User: The target is cysteine-rich DPF motif domain-containing protein 1, from jawed vertebrates, and a 94-residue minibinder is being changed against it, a swap or two at a time.

Target sequence: MASETEPRPLGTFECQLCALSAPYSYVGQKPPDTQAVVLLEESYIMKDPFSSDKARFLVLGSRCSVCSRLVCVGPDCSLFYSKRVCLPCVQENMSAFPQEIQQDVEKRKSTSKKHSNRP

Starting binder: GPPPLYSLKLEYEGNIITFWISEKLFNALKNLKVDDVSVSVKKGGKGRPVVHTFDKKPSEIEDILEKKISDPEVKSEITQYLLEFIAYNYLKNQ

Predicted structure:
Amino acid sequence: MASETEPRPLGTFECQLCALSAPYSYVGQKPPDTQAVVLLEESYIMKDPFSSDKARFLVLGSRCSVCSRLVCVGPDCSLFYSKRVCLPCVQENMSAFPQEIQQDVEKRKSTSKKHSNRP
Amino acid sequence: GPPPLYSLKLEYEGNIITFWISEKLFNALKNLKVDDVSVSVKKGGKGRPVVHTFDKKPSEIEDILEKKISDPEVKSEITQYLLEFIAYNYLKNQ
Repeated sequence: MASETEPRPLGTFECQLCALSAPYSYVGQKPPDTQAVVLLEESYIMKDPFSSDKARFLVLGSRCSVCSRLVCVGPDCSLFYSKRVCLPCVQENMSAFPQEIQQDVEKRKSTSKKHSNRP
Repeated sequence: GPPPLYSLKLEYEGNIITFWISEKLFNALKNLKVDDVSVSVKKGGKGRPVVHTFDKKPSEIEDILEKKISDPEVKSEITQYLLEFIAYNYLKNQ
């Protein structure tokens, strides 16, 4: 469905925690076609498949700043606090985060299953 | 002491991401005058900012917020978070 009318991607992004995949067309902080936008970090970018106007793109994810795992932006896989950190690294370094973030991560853990690769 | 923590909660079709945002973005959202977008912005752990987007597509919210925020640094920050949120909504439907 999504790949049938898509532009030529550079490759396939795959989250190393949940295995979600999508084609990406750019890796970096300054996506082409949007000179006014500078991303907060080097990120994997795809064309927005639901936009019929404007040169829209979507941010799929980036590498965890602690372990270099490629992770998507989903809340079960990572969070962004100054830098992207995958949830396992957040949990291993919980005391380094403000209490509000710790509580938020604890809620995610108690309400969701552990991520795994599943077809 | 520890700096104040600010958050922005985006919600669309049951998909939720909480972003930990800069003070500049928090202040921009706090001062936002909204005709077509519900924005609730709070400081600290007991009052997180919330933008309710379930009446509009995330791409429409991006356009509205981008037009109302003029500081280029703040504009880049909110744009990044919205592009992540839109991707998340897309990925959840795969």

Structures and binding labels alike are computed, the labels from how well each predicted interface scores, and nothing here is measured. The first mutant is E77D. E77 sits on the binder's third helix, near the target's L40 but with very little contact. What does the prediction say?

Expert: E77D comes out behind in the prediction, so the starting design remains the parent. D77 keeps the negative charge on a side chain one carbon shorter, and it makes the same faint contact with L40 as before. The contacts therefore don't explain the drop.

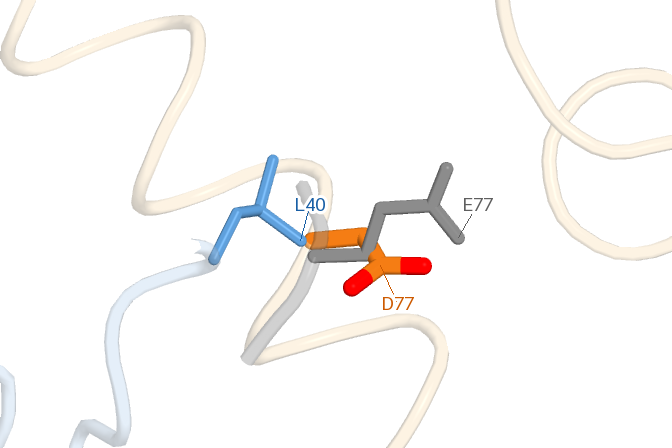
E77D beside the target's L40, with the old side chain in gray, the new one in orange and the target in blue. Here and below, any dashes link polar atoms that lie close in one sampled model; a bond that most other predictions lack is treated as absent in the text.

User: Next is L83F, also on helix 3. In the parent, L83 packs against the target's V59, and its backbone hydrogen-bonds to the backbone of V59. What happens with a larger, aromatic side chain there?

Expert: L83F comes out about level with the parent, which stays in place. The backbone hydrogen bond to V59 survives, while the F83 side chain rests on the target's F57 instead of V59. Elsewhere, the binder's T79 loses its contact with V37. One hydrophobic contact replacing another probably accounts for much of the tie.

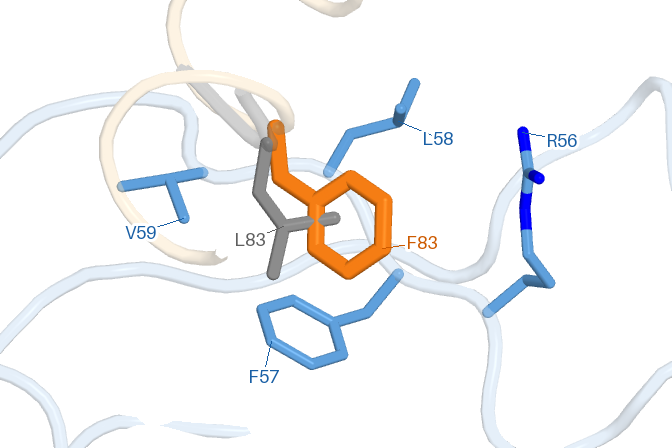
L83F near the target's R56, F57, L58 and V59.

User: Now a double mutant, E62Q + E84Y. E62, on helix 2, forms a salt bridge with the target's R56. E84, on helix 3, forms one with the target's R84 and also packs on V59 and V73. Both swaps remove a negative charge.

Expert: Its predicted binding is about the same as the parent's, so neither swap is carried forward. Q62 hardly meets R56. Y84 gives up the salt bridge but hydrogen-bonds to the target's E41 and S62 and spreads over V59, L60, G61 and V73. The new contacts at 84 may offset the lost charge pairs, though the two swaps can't be judged separately here.

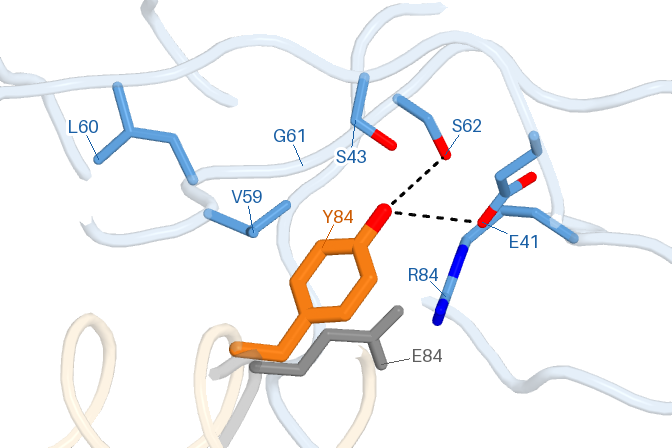
E84Y, from the double mutant, among the target's E41, S43, V59, L60, G61, S62 and R84.

User: Q80R is next, one helix 3 residue exchanged for a longer, positively charged one. Q80 packs on the target's L39 and L40, and its side chain hydrogen-bonds to the backbone of L40.

Expert: In silico, Q80R performs on a par with the parent, and the parent is kept. R80 loses the hydrogen bond and the L40 contact, but it still lies on L39 and now reaches F80 of the target. Its long side chain plausibly makes up in surface contact what it loses in hydrogen bonding. A few neighbors also shift, with the binder's I17 moving from P75 to V73.

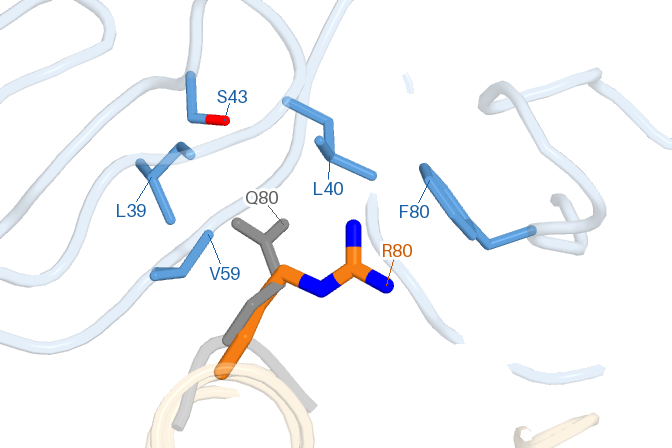
Q80R with the target's L39, L40, S43, V59 and F80.

User: The same position comes back in a pair, Q80L + E84M. In the parent, Q80 has its hydrogen bond to the L40 backbone, and E84 has its salt bridge with the target's R84. Both replacements are hydrophobic.

Expert: This mutant is expected to be a far weaker binder, and the parent is unchanged. The packing actually looks healthy: L80 touches L39, L40 and V59, and M84 still covers V59 and V73. What disappears is the hydrogen bond and the salt bridge. A likely reason is that neither new side chain offers any polar interaction in return, but the pair doesn't show which swap does more of the harm.

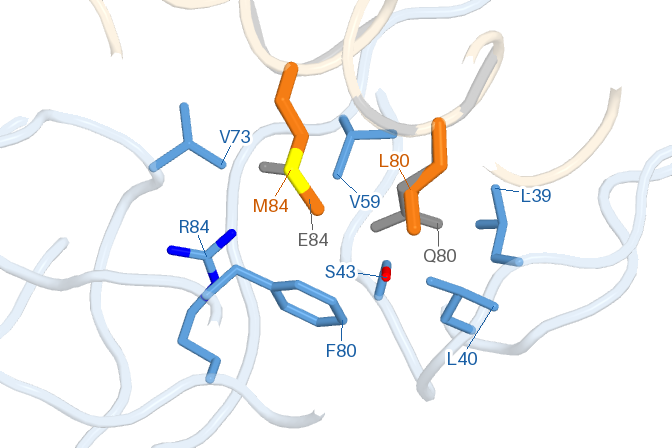
Q80L + E84M facing the target's L39, L40, S43, V59, V73, F80 and R84.

User: What about R48H? R48 is in a loop, and in the parent it only grazes the target's E100 and D104.

Expert: R48H is predicted to bind about as well as the parent, so R48 stays. H48 has a slight contact with E100 and none to speak of with D104. Since R48 contributes little contact in this parent, there is probably little to lose.

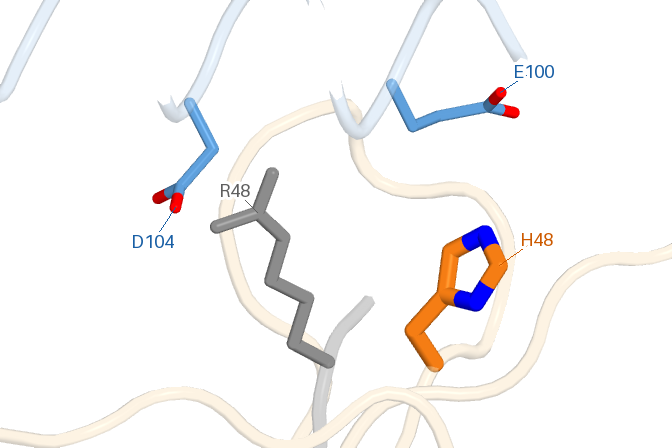
R48H near the target's E100 and D104.

User: D63E lengthens an acidic side chain on helix 2. D63 forms a salt bridge with the target's R56, as its neighbor E62 does.

Expert: D63E neither gains nor loses appreciably in the prediction, and the parent carries on. E63 keeps the charge but has no steady contact with the target. The neighboring E62 may be enough to hold R56, which would make the second salt bridge dispensable.

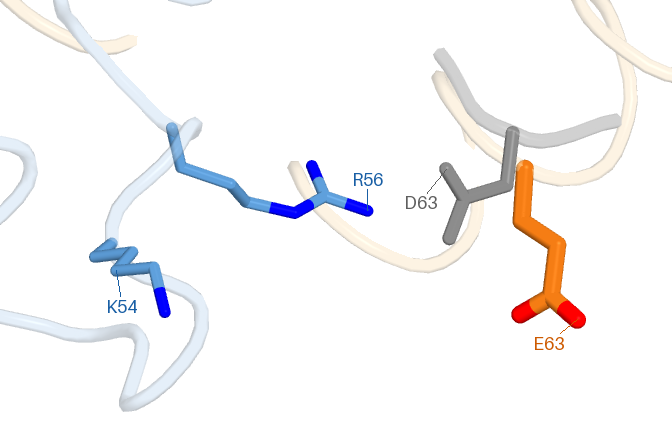
D63E with the target's K54 and R56.

User: L5V trims a loop residue near the binder's start. L5 packs on the target's P98, E100 and I101.

Expert: L5V outperforms the parent in silico and becomes the new parent, so V5 is carried forward. V5 still packs on P98 and E100 but drops I101. Farther away, the binder's I86 gains F50, Y88 gains V73, and I17 gives up P75. The smaller side chain may simply fit this patch more easily, yet the contacts don't clearly account for the gain.

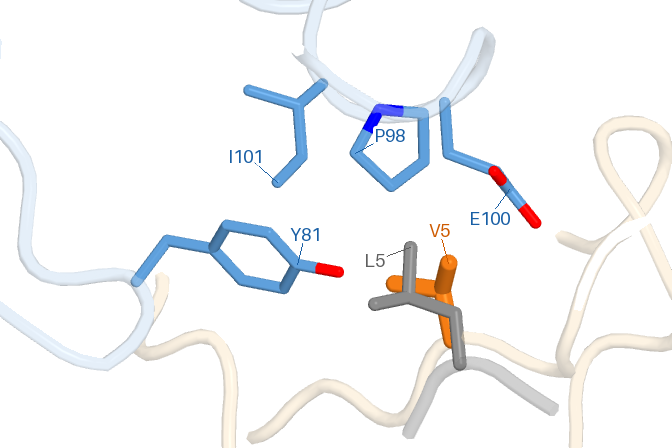
L5V against the target's Y81, P98, E100 and I101.

User: With V5 in the parent, the next mutant is W20V. W20 is on the binder's second strand and packs on the target's I101 and D104. This exchanges a large aromatic for a small hydrophobic residue.

Expert: W20V is expected to be a weaker binder, so W20 stays. V20 touches I101 and Y81 but no longer D104. On helix 3, L83 loses L58, I86 loses F50 and Y88 loses V73. The likeliest reason is size, as valine has much less surface to lay against the target than tryptophan.

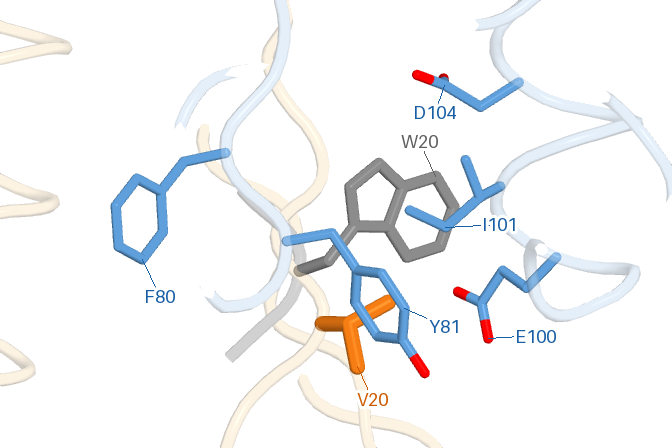
W20V with the target's F80, Y81, E100, I101 and D104.

User: I17V + E62Q pairs a strand 2 swap with one on helix 2. I17 packs on the target's V73 in this parent, and E62 holds its salt bridge with R56.

Expert: The prediction puts this double mutant level with the parent, which remains. V17 has only a faint contact with P75, and Q62 only a faint one with R56. Several helix 3 contacts move too: Y90 picks up L58, while L83 loses it. Perhaps neither original contact matters much to the prediction, although a pair can't rule out one swap offsetting the other.

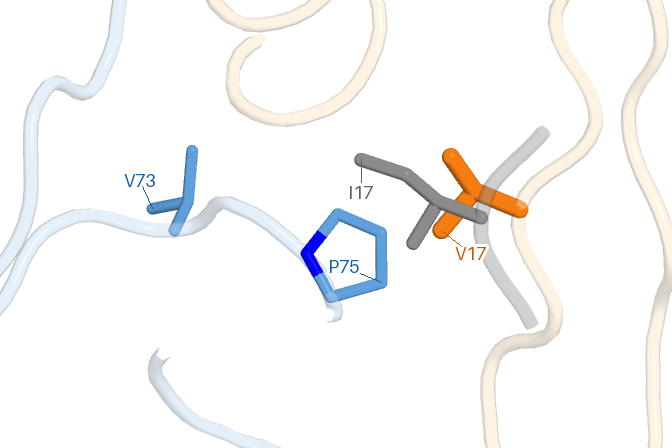
I17V, from the double mutant, near the target's V73 and P75.

User: Position 20 returns in W20Y + L91K. W20 still packs on I101 and D104. L91, toward the end of helix 3, packs on the target's L20 and A22. One swap trades aromatics, and the other puts a positive charge in place of a hydrophobic side chain.

Expert: This one comes out ahead in the prediction, and both swaps pass into the new parent. Y20 keeps I101 and D104 and adds hydrogen bonds to D104 and R108. K91 still packs on L20 and now on C72 instead of A22. The binder's R48 also forms a salt bridge with D104. Tyrosine's hydroxyl, which adds polar contacts to an aromatic ring, is a plausible contributor, but the swaps arrive together and neither can claim the gain.

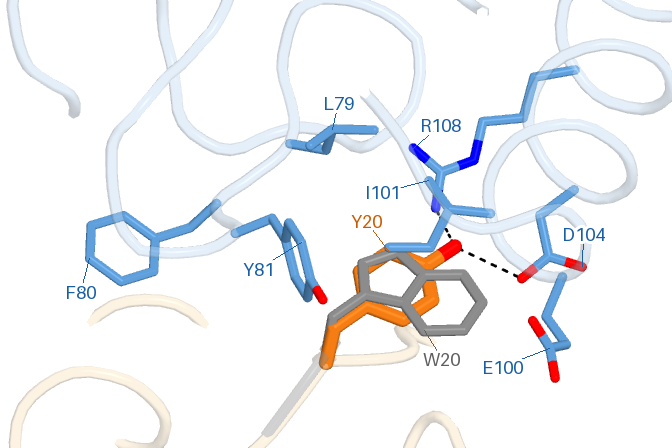
W20Y, from the double mutant, among the target's L79, F80, Y81, E100, I101, D104 and R108.

User: The parent now has V5, Y20 and K91. Next is S76N + A87G, both on helix 3. S76 hydrogen-bonds through its side chain to the backbone of the target's V38, and A87 packs on L58.

Expert: It ranks about even with the parent, and neither swap is kept. N76 preserves the hydrogen bond and also packs on V38. G87, with no side chain beyond a hydrogen, only brushes L58, V59 and V73. Keeping the polar contact at 76 probably helps hold the prediction steady, and the alanine's small contact seems to be little missed.

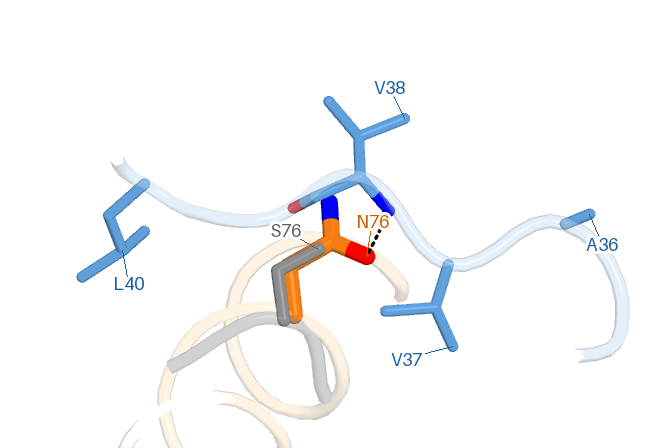
S76N, from the double mutant, by the target's A36, V37, V38 and L40.

User: A87G appears again, now as H52R + A87G. H52 is on strand 4 and has no steady contact with the target, while A87 has the same packing on L58.

Expert: Again the mutant is predicted to match the parent, and the parent stays. R52 doesn't contact the target either, so this is the clearer look at A87G. G87 is once more reduced to faint contact with L58, V59 and V73, while Y90 of the binder gains L60. The lost methyl group appears to cost little.

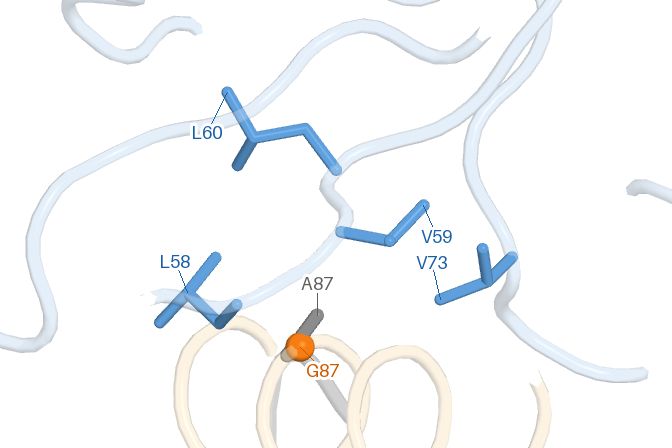
A87G, from the double mutant, with the target's L58, V59, L60 and V73.

User: E84D shortens the acid at position 84. In this parent, E84 has its salt bridge with the target's R84, packs on V59 and V73, and lies close to E41, which has the same charge.

Expert: E84D and the parent are about equal in silico, so E84 is retained. D84 keeps the salt bridge and the V73 contact, but no longer packs on V59 or sits close to E41. Keeping the negative charge opposite R84 is the likely reason the prediction holds.

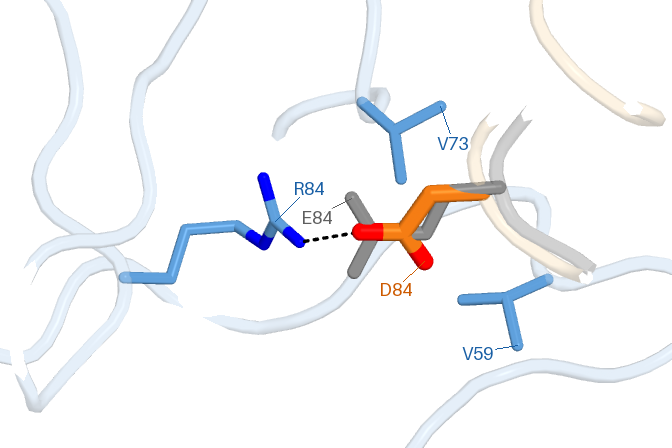
E84D facing the target's V59, V73 and R84.

User: E77L + E84K removes two negative charges from helix 3. E77 packs on the target's L40 in this parent, and E84 has the contacts just described. One replacement is hydrophobic, and the other is positive.

Expert: This mutant falls far behind in the prediction, and the parent stands. The model doesn't place it reliably against the target, so there are no new contacts to interpret. K84 would put a positive charge where E84 meets the positive R84, and that repulsion is a reasonable suspect. The share due to E77L remains unknown.

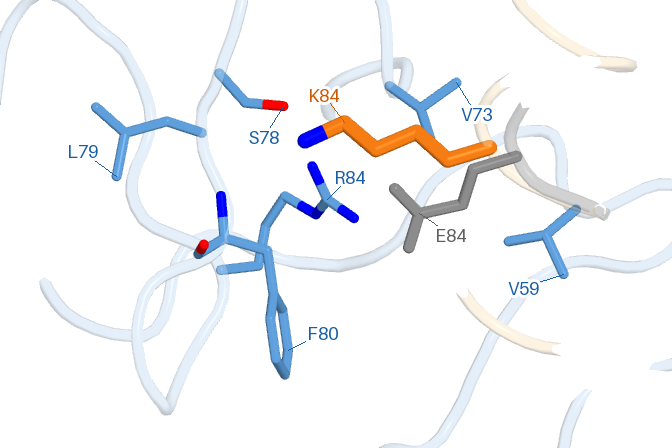
E84K, from the double mutant, laid onto the earlier design's pose beside the target's V59, V73, S78, L79, F80 and R84.

User: V5L + E77D returns position 5 to its original leucine and shortens the acid at 77. V5 now packs on P98, E100 and I101, and E77 on L40.

Expert: The double mutant is expected to be a much weaker binder, so V5 and E77 remain. L5 touches the same three target residues as V5, while D77 barely reaches L40. R48 loses its salt bridge with D104 and its packing on E100, which may be part of the cost. The contacts at position 5 itself don't explain the size of the drop, and the two swaps can't be separated.

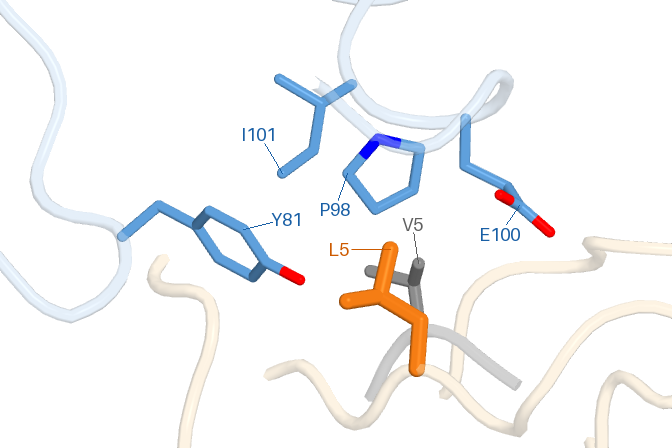
V5L, from the double mutant, near the target's Y81, P98, E100 and I101.

User: Which design leads overall, and what does this target seem to want from a binder?

Expert: The leader is the parent carrying L5V + W20Y + L91K, predicted to be a far stronger binder than the starting design.

Final binder: GPPPVYSLKLEYEGNIITFYISEKLFNALKNLKVDDVSVSVKKGGKGRPVVHTFDKKPSEIEDILEKKISDPEVKSEITQYLLEFIAYNYKKNQ

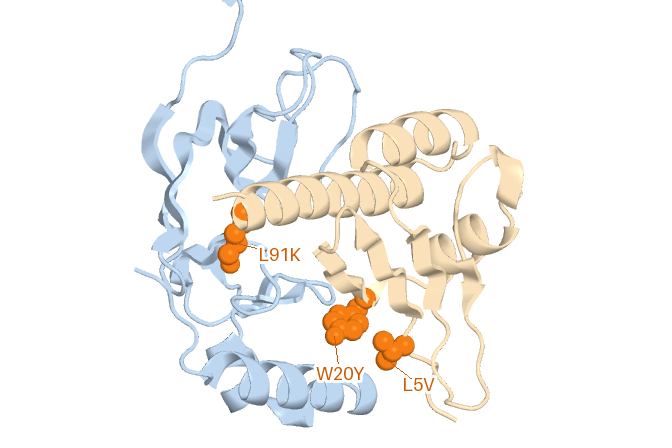
The whole final complex, with the target in pale blue, the binder in pale orange and the side chains that differ from the start as orange spheres.

The predictions favor a binder that lays helix 3 along the target's hydrophobic strands and anchors its edges with polar contacts. At 84, an acid suits the target's R84: E and D perform alike, Y holds level in a pair, and the pairs containing M or K fall far behind. At 80, a polar side chain that can also pack is the safer choice, since Q and R come out level while L appears in a poor pair. E77 is best left alone, because even D is predicted to be weaker, for reasons the contacts don't show.

Position 83 accepts L or F, and 87 needs only something small, A or G. At 76, S or N can hydrogen-bond to the V38 backbone.

Near the target's P98, E100, I101 and D104, the predictions favor V over L at position 5 and a large aromatic at 20. Y adds hydrogen bonds there and V falls short, though Y's gain is shared with K91. R48 deserves care: H is tolerated in the starting design, but R48 pairs with D104 in the final one, where H is untried.

The acids at 62 and 63 look more forgiving, as losing either salt bridge with R56 leaves the prediction about level, with E62Q seen only in pairs. Y81, I86, Y88 and Y90 supply much of the remaining hydrophobic contact, but they are never changed, so their importance is inferred from the contacts alone. The main things to avoid are stripping polar partners from the middle of helix 3, placing positive charge opposite R84, and shrinking the aromatic at 20.